Mutating a Minibinder Against a Putative Quinol Monooxygenase

The target was a putative quinol monooxygenase from Clostridioides mangenotii.

Target sequence: MIKIIAKFFIKENELDNALNLCERLVVETRKEDGCISYEVYQDKSYKNQIVILEEWKNQDCLDNHSQADHFKYYVPQIVELSKDKTTNFYTKII

Starting sequence of the 76-residue minibinder: SEAADLELLEDVLAEAERLIEAGEGEDEEALRELKRRVREKYGDGWEQRLARAFIREMKRLAEEPEKVPIIMALFL

Backbone model:
């Protein structure tokens, strides 16, 4: 089981555009085999900072996710609307 | 600029070819190292530049389907 925290720092005036893309990405991603959870949150203080909290069954499922048509279509557009992005990968230990 | 973004994409494609030839196209450590090297060479904003170039070059990249998974892994 792999937990992912993907943070996007959305450009000024692009939040609505980025959230529209995220919504479509979420719908398709939740249909994927091995997607345990896929949720988008907004920072309470920094409204142009969003995170996608993801949980995947294993590395193979995550690899398939990155190769999916909806990933190829939506993720580059969301990244292009962002001024920065960070991604961290975790395993559950407690 | 478009030319600078394309240069970054071409460097990533060349690196992807080297990884594939070495049998490392799916190696997590090799892909993390590639990400680190791209960030060192192009600086902050490299992901946005790669994303712009990828979007612009999608038709051409369809002719190199073995390298696209490596590019997508950089966006994880």
């Amino acid at each position: 089981m792999i937990k992912i925290i993907a943070k996007f720092f959305i450009k000024e005036n692009e939040l609505d555009n980025a959230l529209n893309l995220c919504e479509r990405l979420v719908v398709e991603t939740r249909k994927e085999d091995g997607c345990i959870s896929y949720e988008v949150y907004q920072d309470k203080s920094y409204k142009n900072q969003i995170v996608i909290l993801e949980e995947w069954k294993n590395q193979d499922c995550l690899d398939n996710h990155s190769q999916a048509d909806h990933f190829k279509y939506y993720v580059p557009q969301i990244v292009e609307l962002s001024k920065d992005k960070t991604t961290n990968f975790y395993t559950k230990i407690i | 600029s478009e030319a600078a973004d394309l240069e970054l994409l071409e460097d990533v494609l060349a690196e992807a070819e080297r990884l594939i030839e070495a049998g490392e196209g799916e190696d997590e450590e090799a892909l993390r190292e590639l990400k680190r090297r791209v960030r060192e060479k192009y600086g902050d904003g490299w992901e946005q530049r790669l994303a712009r170039a990828f979007i612009r070059e999608m038709k051409r990249l369809a002719e190199e389907p073995e390298k696209v998974p490596i590019i997508m892994a950089l966006f994880l």

All structures and effects described here come from a computed assessment of the interface, not from measurement.

In round 1, the predicted binding outlook for V68A/F75Y was strongly negative. In the binder's fourth helix, Val68 had rested against target Lys72, and Phe75 against target Phe71, Pro76 and Val79. The variant could not be placed reliably on the target. A tyrosine hydroxyl may suit that nonpolar patch poorly, but its effect could not be separated from that of shortening Val68.

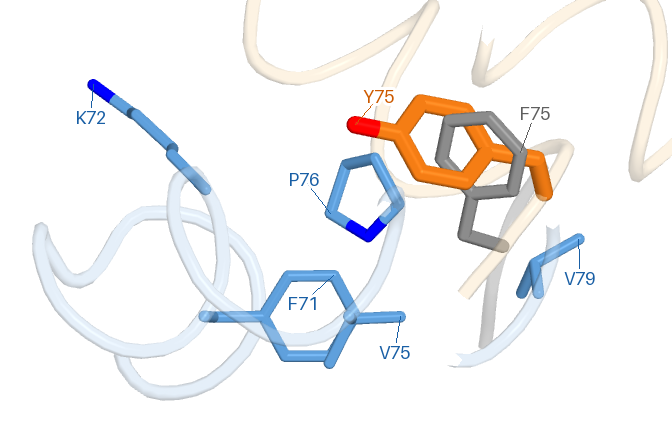
F75Y overlaid on the earlier pose near target Phe71, Pro76 and Val79, with the old side chain gray, the new one orange and target residues blue. The close-ups each come from a single predicted structure, whose polar contacts are dashed; the discussion ignores those that don't recur across predictions.

The bottom line on M72I, in round 2, was much poorer predicted binding. Met72, also in the binder's fourth helix, had touched target Ser66, Phe71 and Lys72, whereas isoleucine reached only the latter two. A flexible, unbranched methionine probably fits this surface better than a side chain that branches next to the backbone.

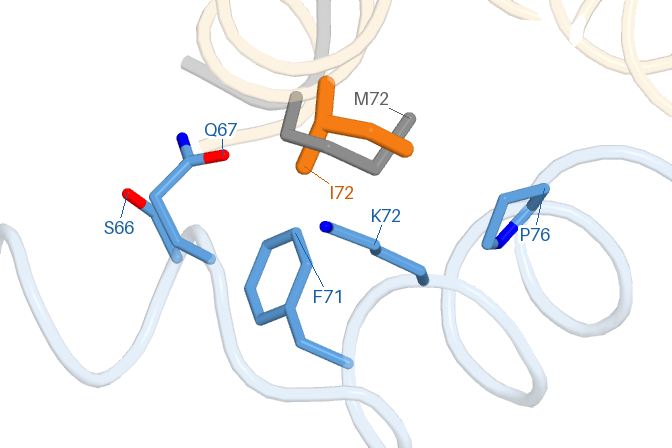
M72I beside target Ser66, Phe71 and Lys72.

With P69T, in round 3, predicted binding went up. Both residues lay against target Gln67 from the binder's fourth helix, and binder Met72 gained a contact with target Pro76. Threonine offers a hydroxyl and frees the backbone from proline's ring, which may have let the helix settle more favorably. This variant became the parent sequence, the basis for further mutations.

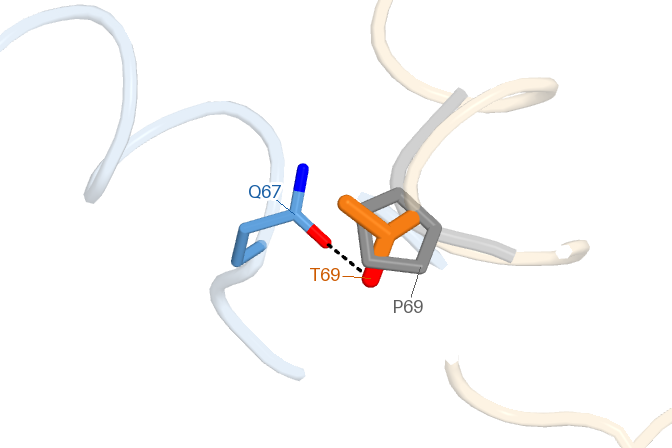
P69T next to target Gln67.

Applied in round 4, E28D/M58R yielded what was modelled as a tighter binder. In the binder's second helix, Asp28 only grazed target Gln59, giving up the hydrogen bond made by Glu28. In its third helix, Arg58 met target Tyr73, where methionine had found no lasting partner. Binder Gln48 also engaged target Glu80, while binder Val68 left target Lys72. Neither mutation could be credited alone, and both were carried forward.

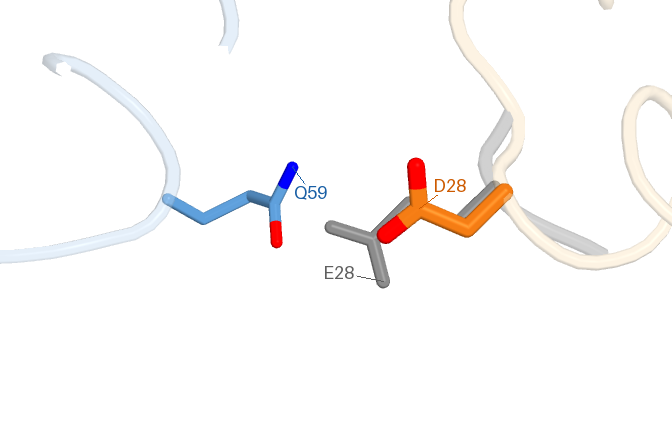
E28D near target Gln59.

In round 5, the I55W/L76Y variant was compared with the parent sequence, and its predicted binding was judged far worse. Binder Ile55 had covered target Pro76, Gln77 and Glu80; tryptophan kept only Gln77 and added Tyr73. At the binder's C terminus, Tyr76 reached further than leucine and hydrogen bonded to target Glu54 and His65, but lost a backbone hydrogen bond to target Lys85. The pose shifted, suggesting that the extra bulk made new contacts at the expense of the overall fit.

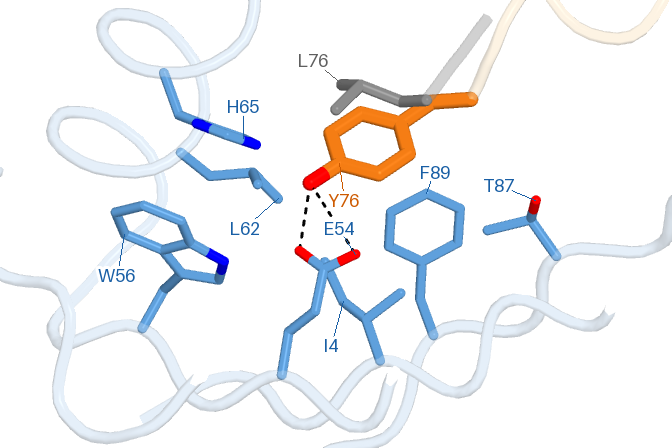
L76Y among target Ile4, Glu54, Leu62, His65 and Phe89.

Introducing F75L/L76T in round 6 sharply decreased the computed affinity. Binder Leu75 kept target Pro76 but lost Phe71 and Val79, and binder Thr76 touched target Phe89 in place of Leu62, Ser66 and Phe71. The backbone hydrogen bonds from both positions survived, which suggests that they cannot make up for lost nonpolar packing.

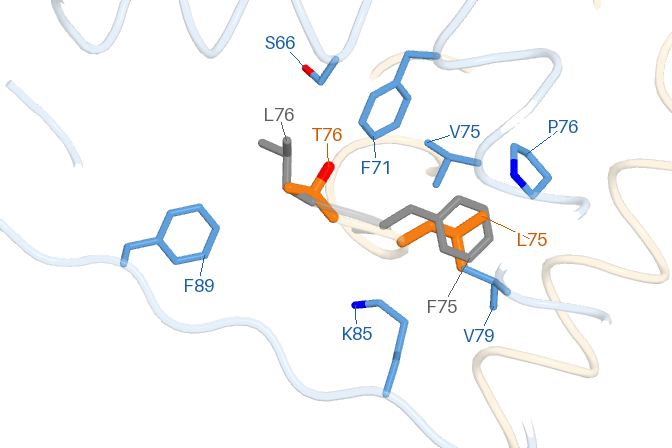
F75L and L76T with target Phe71, Pro76, Val79 and Phe89.

For E26R/Q48E, in round 7, the predicted binding outlook was positive. In a binder loop, Glu26 had lacked a stable partner, but arginine formed a salt bridge with target Asp63. In the third helix, binder Glu48 traded glutamine's hydrogen bonds to the backbone of target Glu80 and Ser82 for a salt bridge with target Lys11. Either charge pair could have contributed, and both mutations entered the parent sequence.

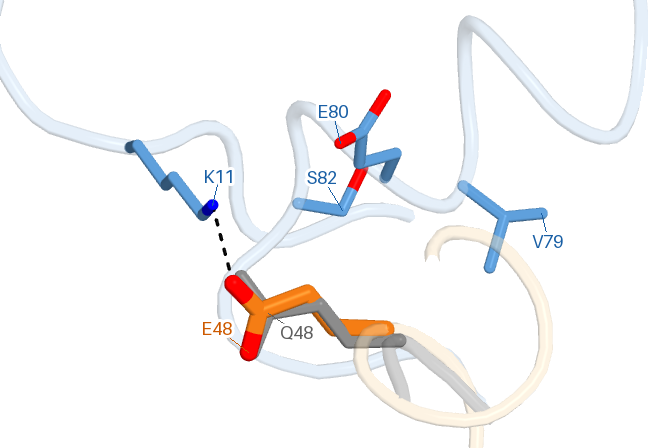
Q48E beside target Lys11, Glu80 and Ser82.

The verdict on A51H, in round 8, was much poorer modelled binding. Ala51, in the binder's third helix, had nestled against target Pro76, Val79 and Glu80. With histidine the binder took a different pose, the new ring meeting target Phe71 and the backbone of Ser66. The original site probably had room for little more than a methyl group.

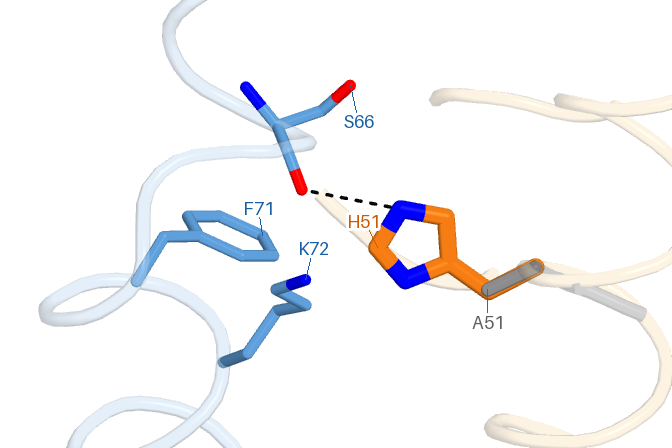
A51H near target Ser66, Phe71 and Lys72, with the old binder overlaid on the new pose.

With E47D/F75D, in round 9, expected binding went down steeply. Binder Glu47 had sat near the like charge of target Asp84, and aspartate kept that charge. At binder position 75, a carboxylate replaced the ring that had covered target Phe71, Pro76 and Val79. No dependable pose emerged, so the cost of burying a charge there is only a plausible explanation.

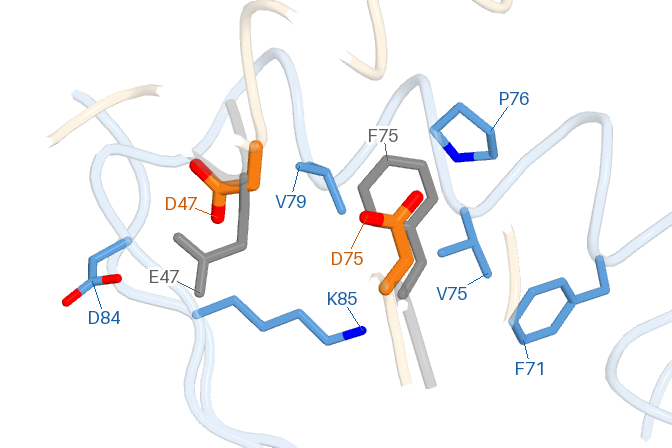
F75D and E47D with target Phe71, Val79, Asp84 and Lys85.

In round 10, T69L/M72I produced a binder predicted to be far looser. In the parent sequence, binder Thr69 now hydrogen bonded to target Gln67, which leucine could only touch. Binder Ile72 lacked methionine's contact with target Pro76, and the salt bridge from binder Arg26 also disappeared. Since M72I had been costly alone, the loss could not be assigned to Leu69.

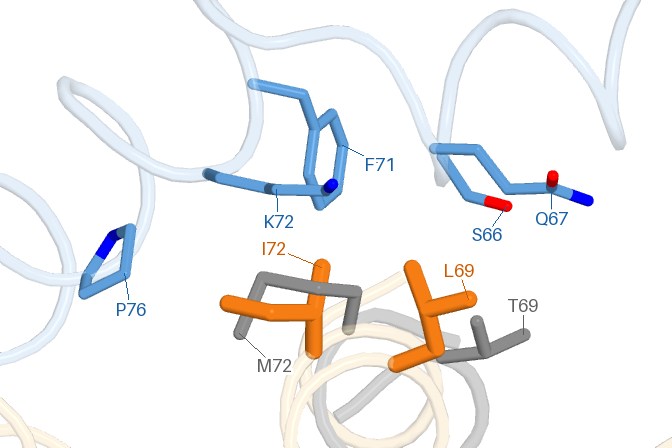
M72I and T69L near target Gln67, Phe71, Lys72 and Pro76.

Set against the parent sequence in round 11, E48Y/T69Q was predicted to bind worse. Binder Tyr48 still lay against target Lys11 and Glu80, and binder Gln69 against target Gln67, but the salt bridge and the hydrogen bond were gone. Keeping the same neighbors was apparently no substitute for these polar interactions.

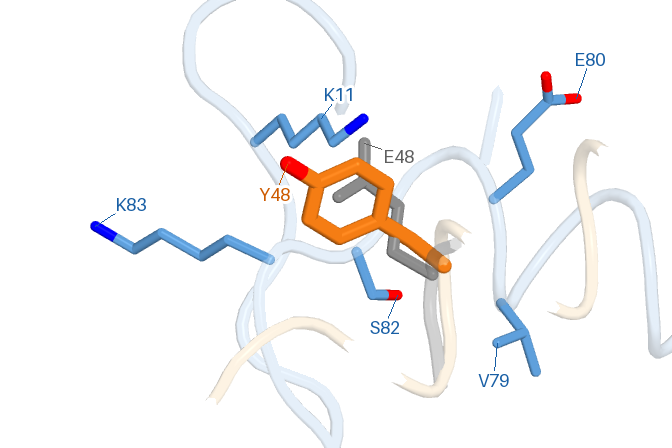
E48Y beside target Lys11 and Glu80.

Introducing R26Y/G45E in round 12 decreased the predicted affinity. Binder Tyr26 lost arginine's salt bridge to target Asp63 and found no replacement. Binder Gly45, also in a loop, had just brushed target Lys83, and glutamate made no lasting contact. The missing charge pair may explain the decline, although binder Leu76 also lost its backbone hydrogen bond to target Thr87.

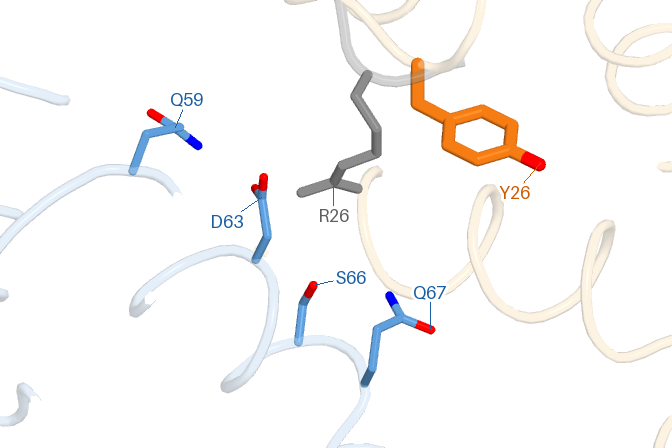
R26Y near target Gln59 and Asp63.

The computed binding outlook for F75R/L76I, in round 13, was strongly negative. Binder Arg75 formed a salt bridge with target Glu54 and touched Phe71 and Phe89, leaving Pro76 and Val79. Binder Ile76 lost both leucine's nonpolar site and its backbone hydrogen bonds to target Lys85 and Thr87. The new charge pair seemingly could not repay the displacement of the terminal residue.

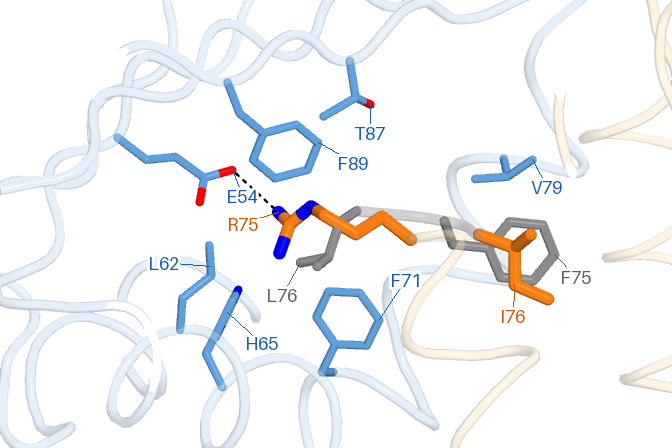
F75R and L76I among target Glu54, Leu62, Phe71 and Phe89.

For R39S/L76P, in round 14, the result was much poorer predicted binding. Arg39, in the binder's second helix, had only skimmed target Asp84, and serine had no regular partner. Binder Pro76 kept the backbone hydrogen bonds but, of target Leu62, Ser66, Phe71 and Phe89, touched only Phe71. An underfilled site is a likely cause, though the salt bridge from binder Arg26 was lost too.

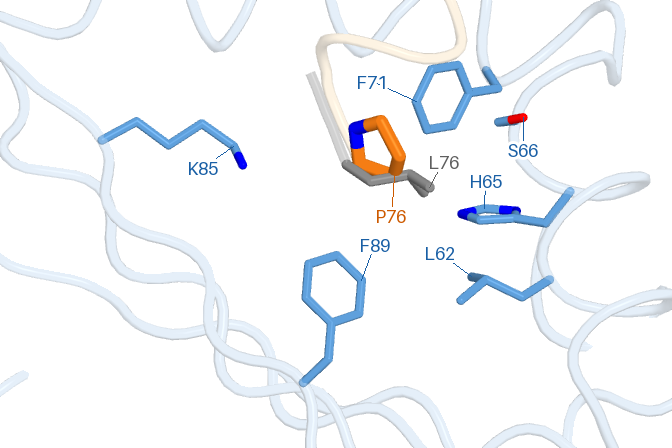
L76P with target Leu62, Ser66, Phe71 and Phe89.

With E48L/R58H, in round 15, modelled binding fell a long way. Binder Leu48 kept target Glu80 but lost Lys11, and binder His58 dropped the hydrogen bond that Arg58 by then made to the backbone of target Lys72. Binder Arg26 again lost its salt bridge. These polar losses may have added up, but their shares were not resolved.

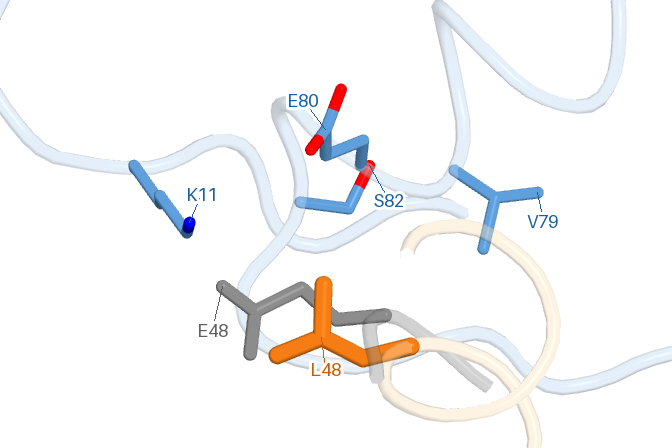
E48L near target Lys11 and Glu80.

Applied alone in round 16, L76W gave a binder expected to be looser. Binder Trp76 retained leucine's contacts and backbone hydrogen bonds and added target Ile4 and His65. Its neighbor Phe75, however, lost contact with target Phe71. The large indole may have crowded a surface that the two binder residues share.

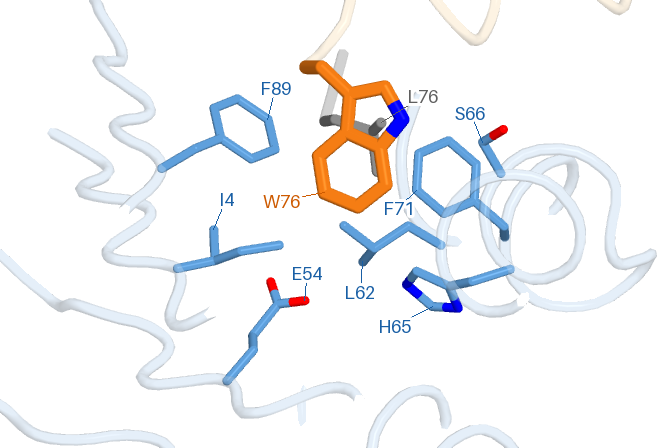
L76W among target Ile4, Leu62, His65, Phe71 and Phe89.

In round 17, E48F was weighed against the parent sequence, and its computed binding was worse. Binder Phe48 touched target Lys11 and Glu80, as glutamate had, but could form no salt bridge. This single mutation agreed with the tyrosine and leucine variants and supported the inference that the negative charge is useful here.

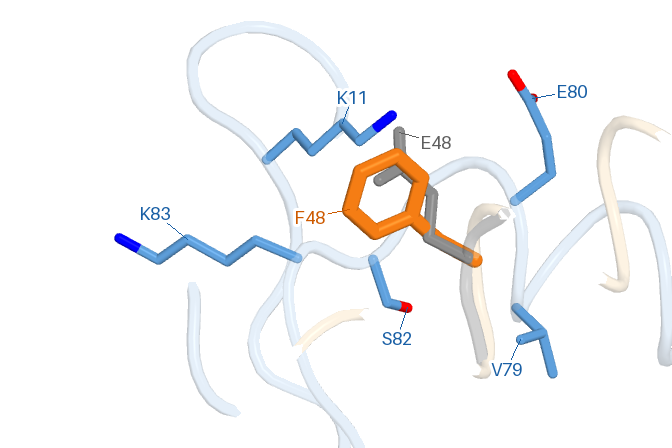
E48F beside target Lys11 and Glu80.

Introducing R58K in round 18 left the predicted affinity essentially unchanged. Binder Lys58 lost arginine's hydrogen bond to the backbone of target Lys72 and made no persistent contact, so that bond probably contributed little. Whether the shared positive charge mattered was not established, and Arg58 was retained.

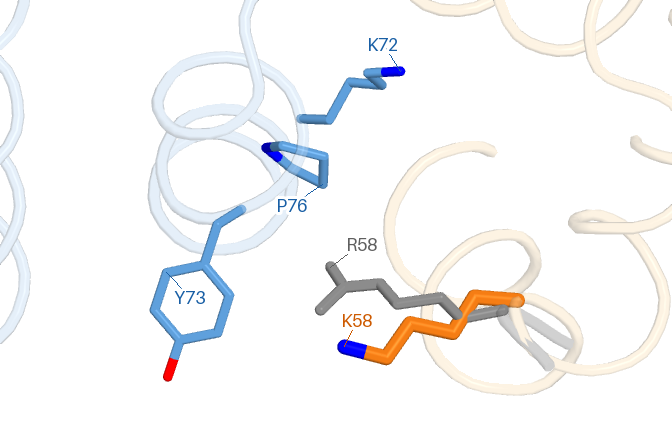
R58K near target Lys72, Tyr73 and Pro76.

The best design was the one from round 7, carrying E26R/E28D/Q48E/M58R/P69T. It was predicted to bind far better than the starting design, with a confidently modelled interface.

Final sequence: SEAADLELLEDVLAEAERLIEAGEGRDDEALRELKRRVREKYGDGWEERLARAFIRERKRLAEEPEKVTIIMALFL

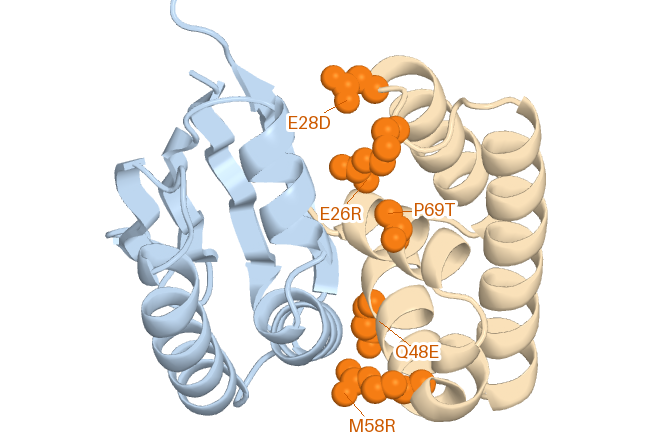
The final complex, with the target pale blue, the binder pale orange and side chains that differ from the start as orange spheres.

The predictions favor a binder with a closely fitted nonpolar center. Binder Phe75 covers target Phe71, Pro76 and Val79, while binder Leu76 fills the site at target Leu62, Phe71 and Phe89. Their backbones hydrogen bond to target Lys85 and, for Leu76, Thr87. Nearby, the binder does best with flexible methionine at position 72 and small alanine at 51, with Phe54 and Ile55 lying against target Pro76.

Around this center, the predictions favor complementary polar side chains on the binder: arginine at 26 for target Asp63, glutamate at 48 for target Lys11, and threonine at 69 for target Gln67. Binder position 58 accepts arginine or lysine. The changes to avoid appear to be added bulk at 51, isoleucine at 72, uncharged replacements at 48, and larger, smaller or differently branched residues at 76. Every variant that replaced Phe75 also fared far worse, though each carried a second mutation. Extra contacts brought no predicted benefit when they disturbed the fit of the binder's last two residues.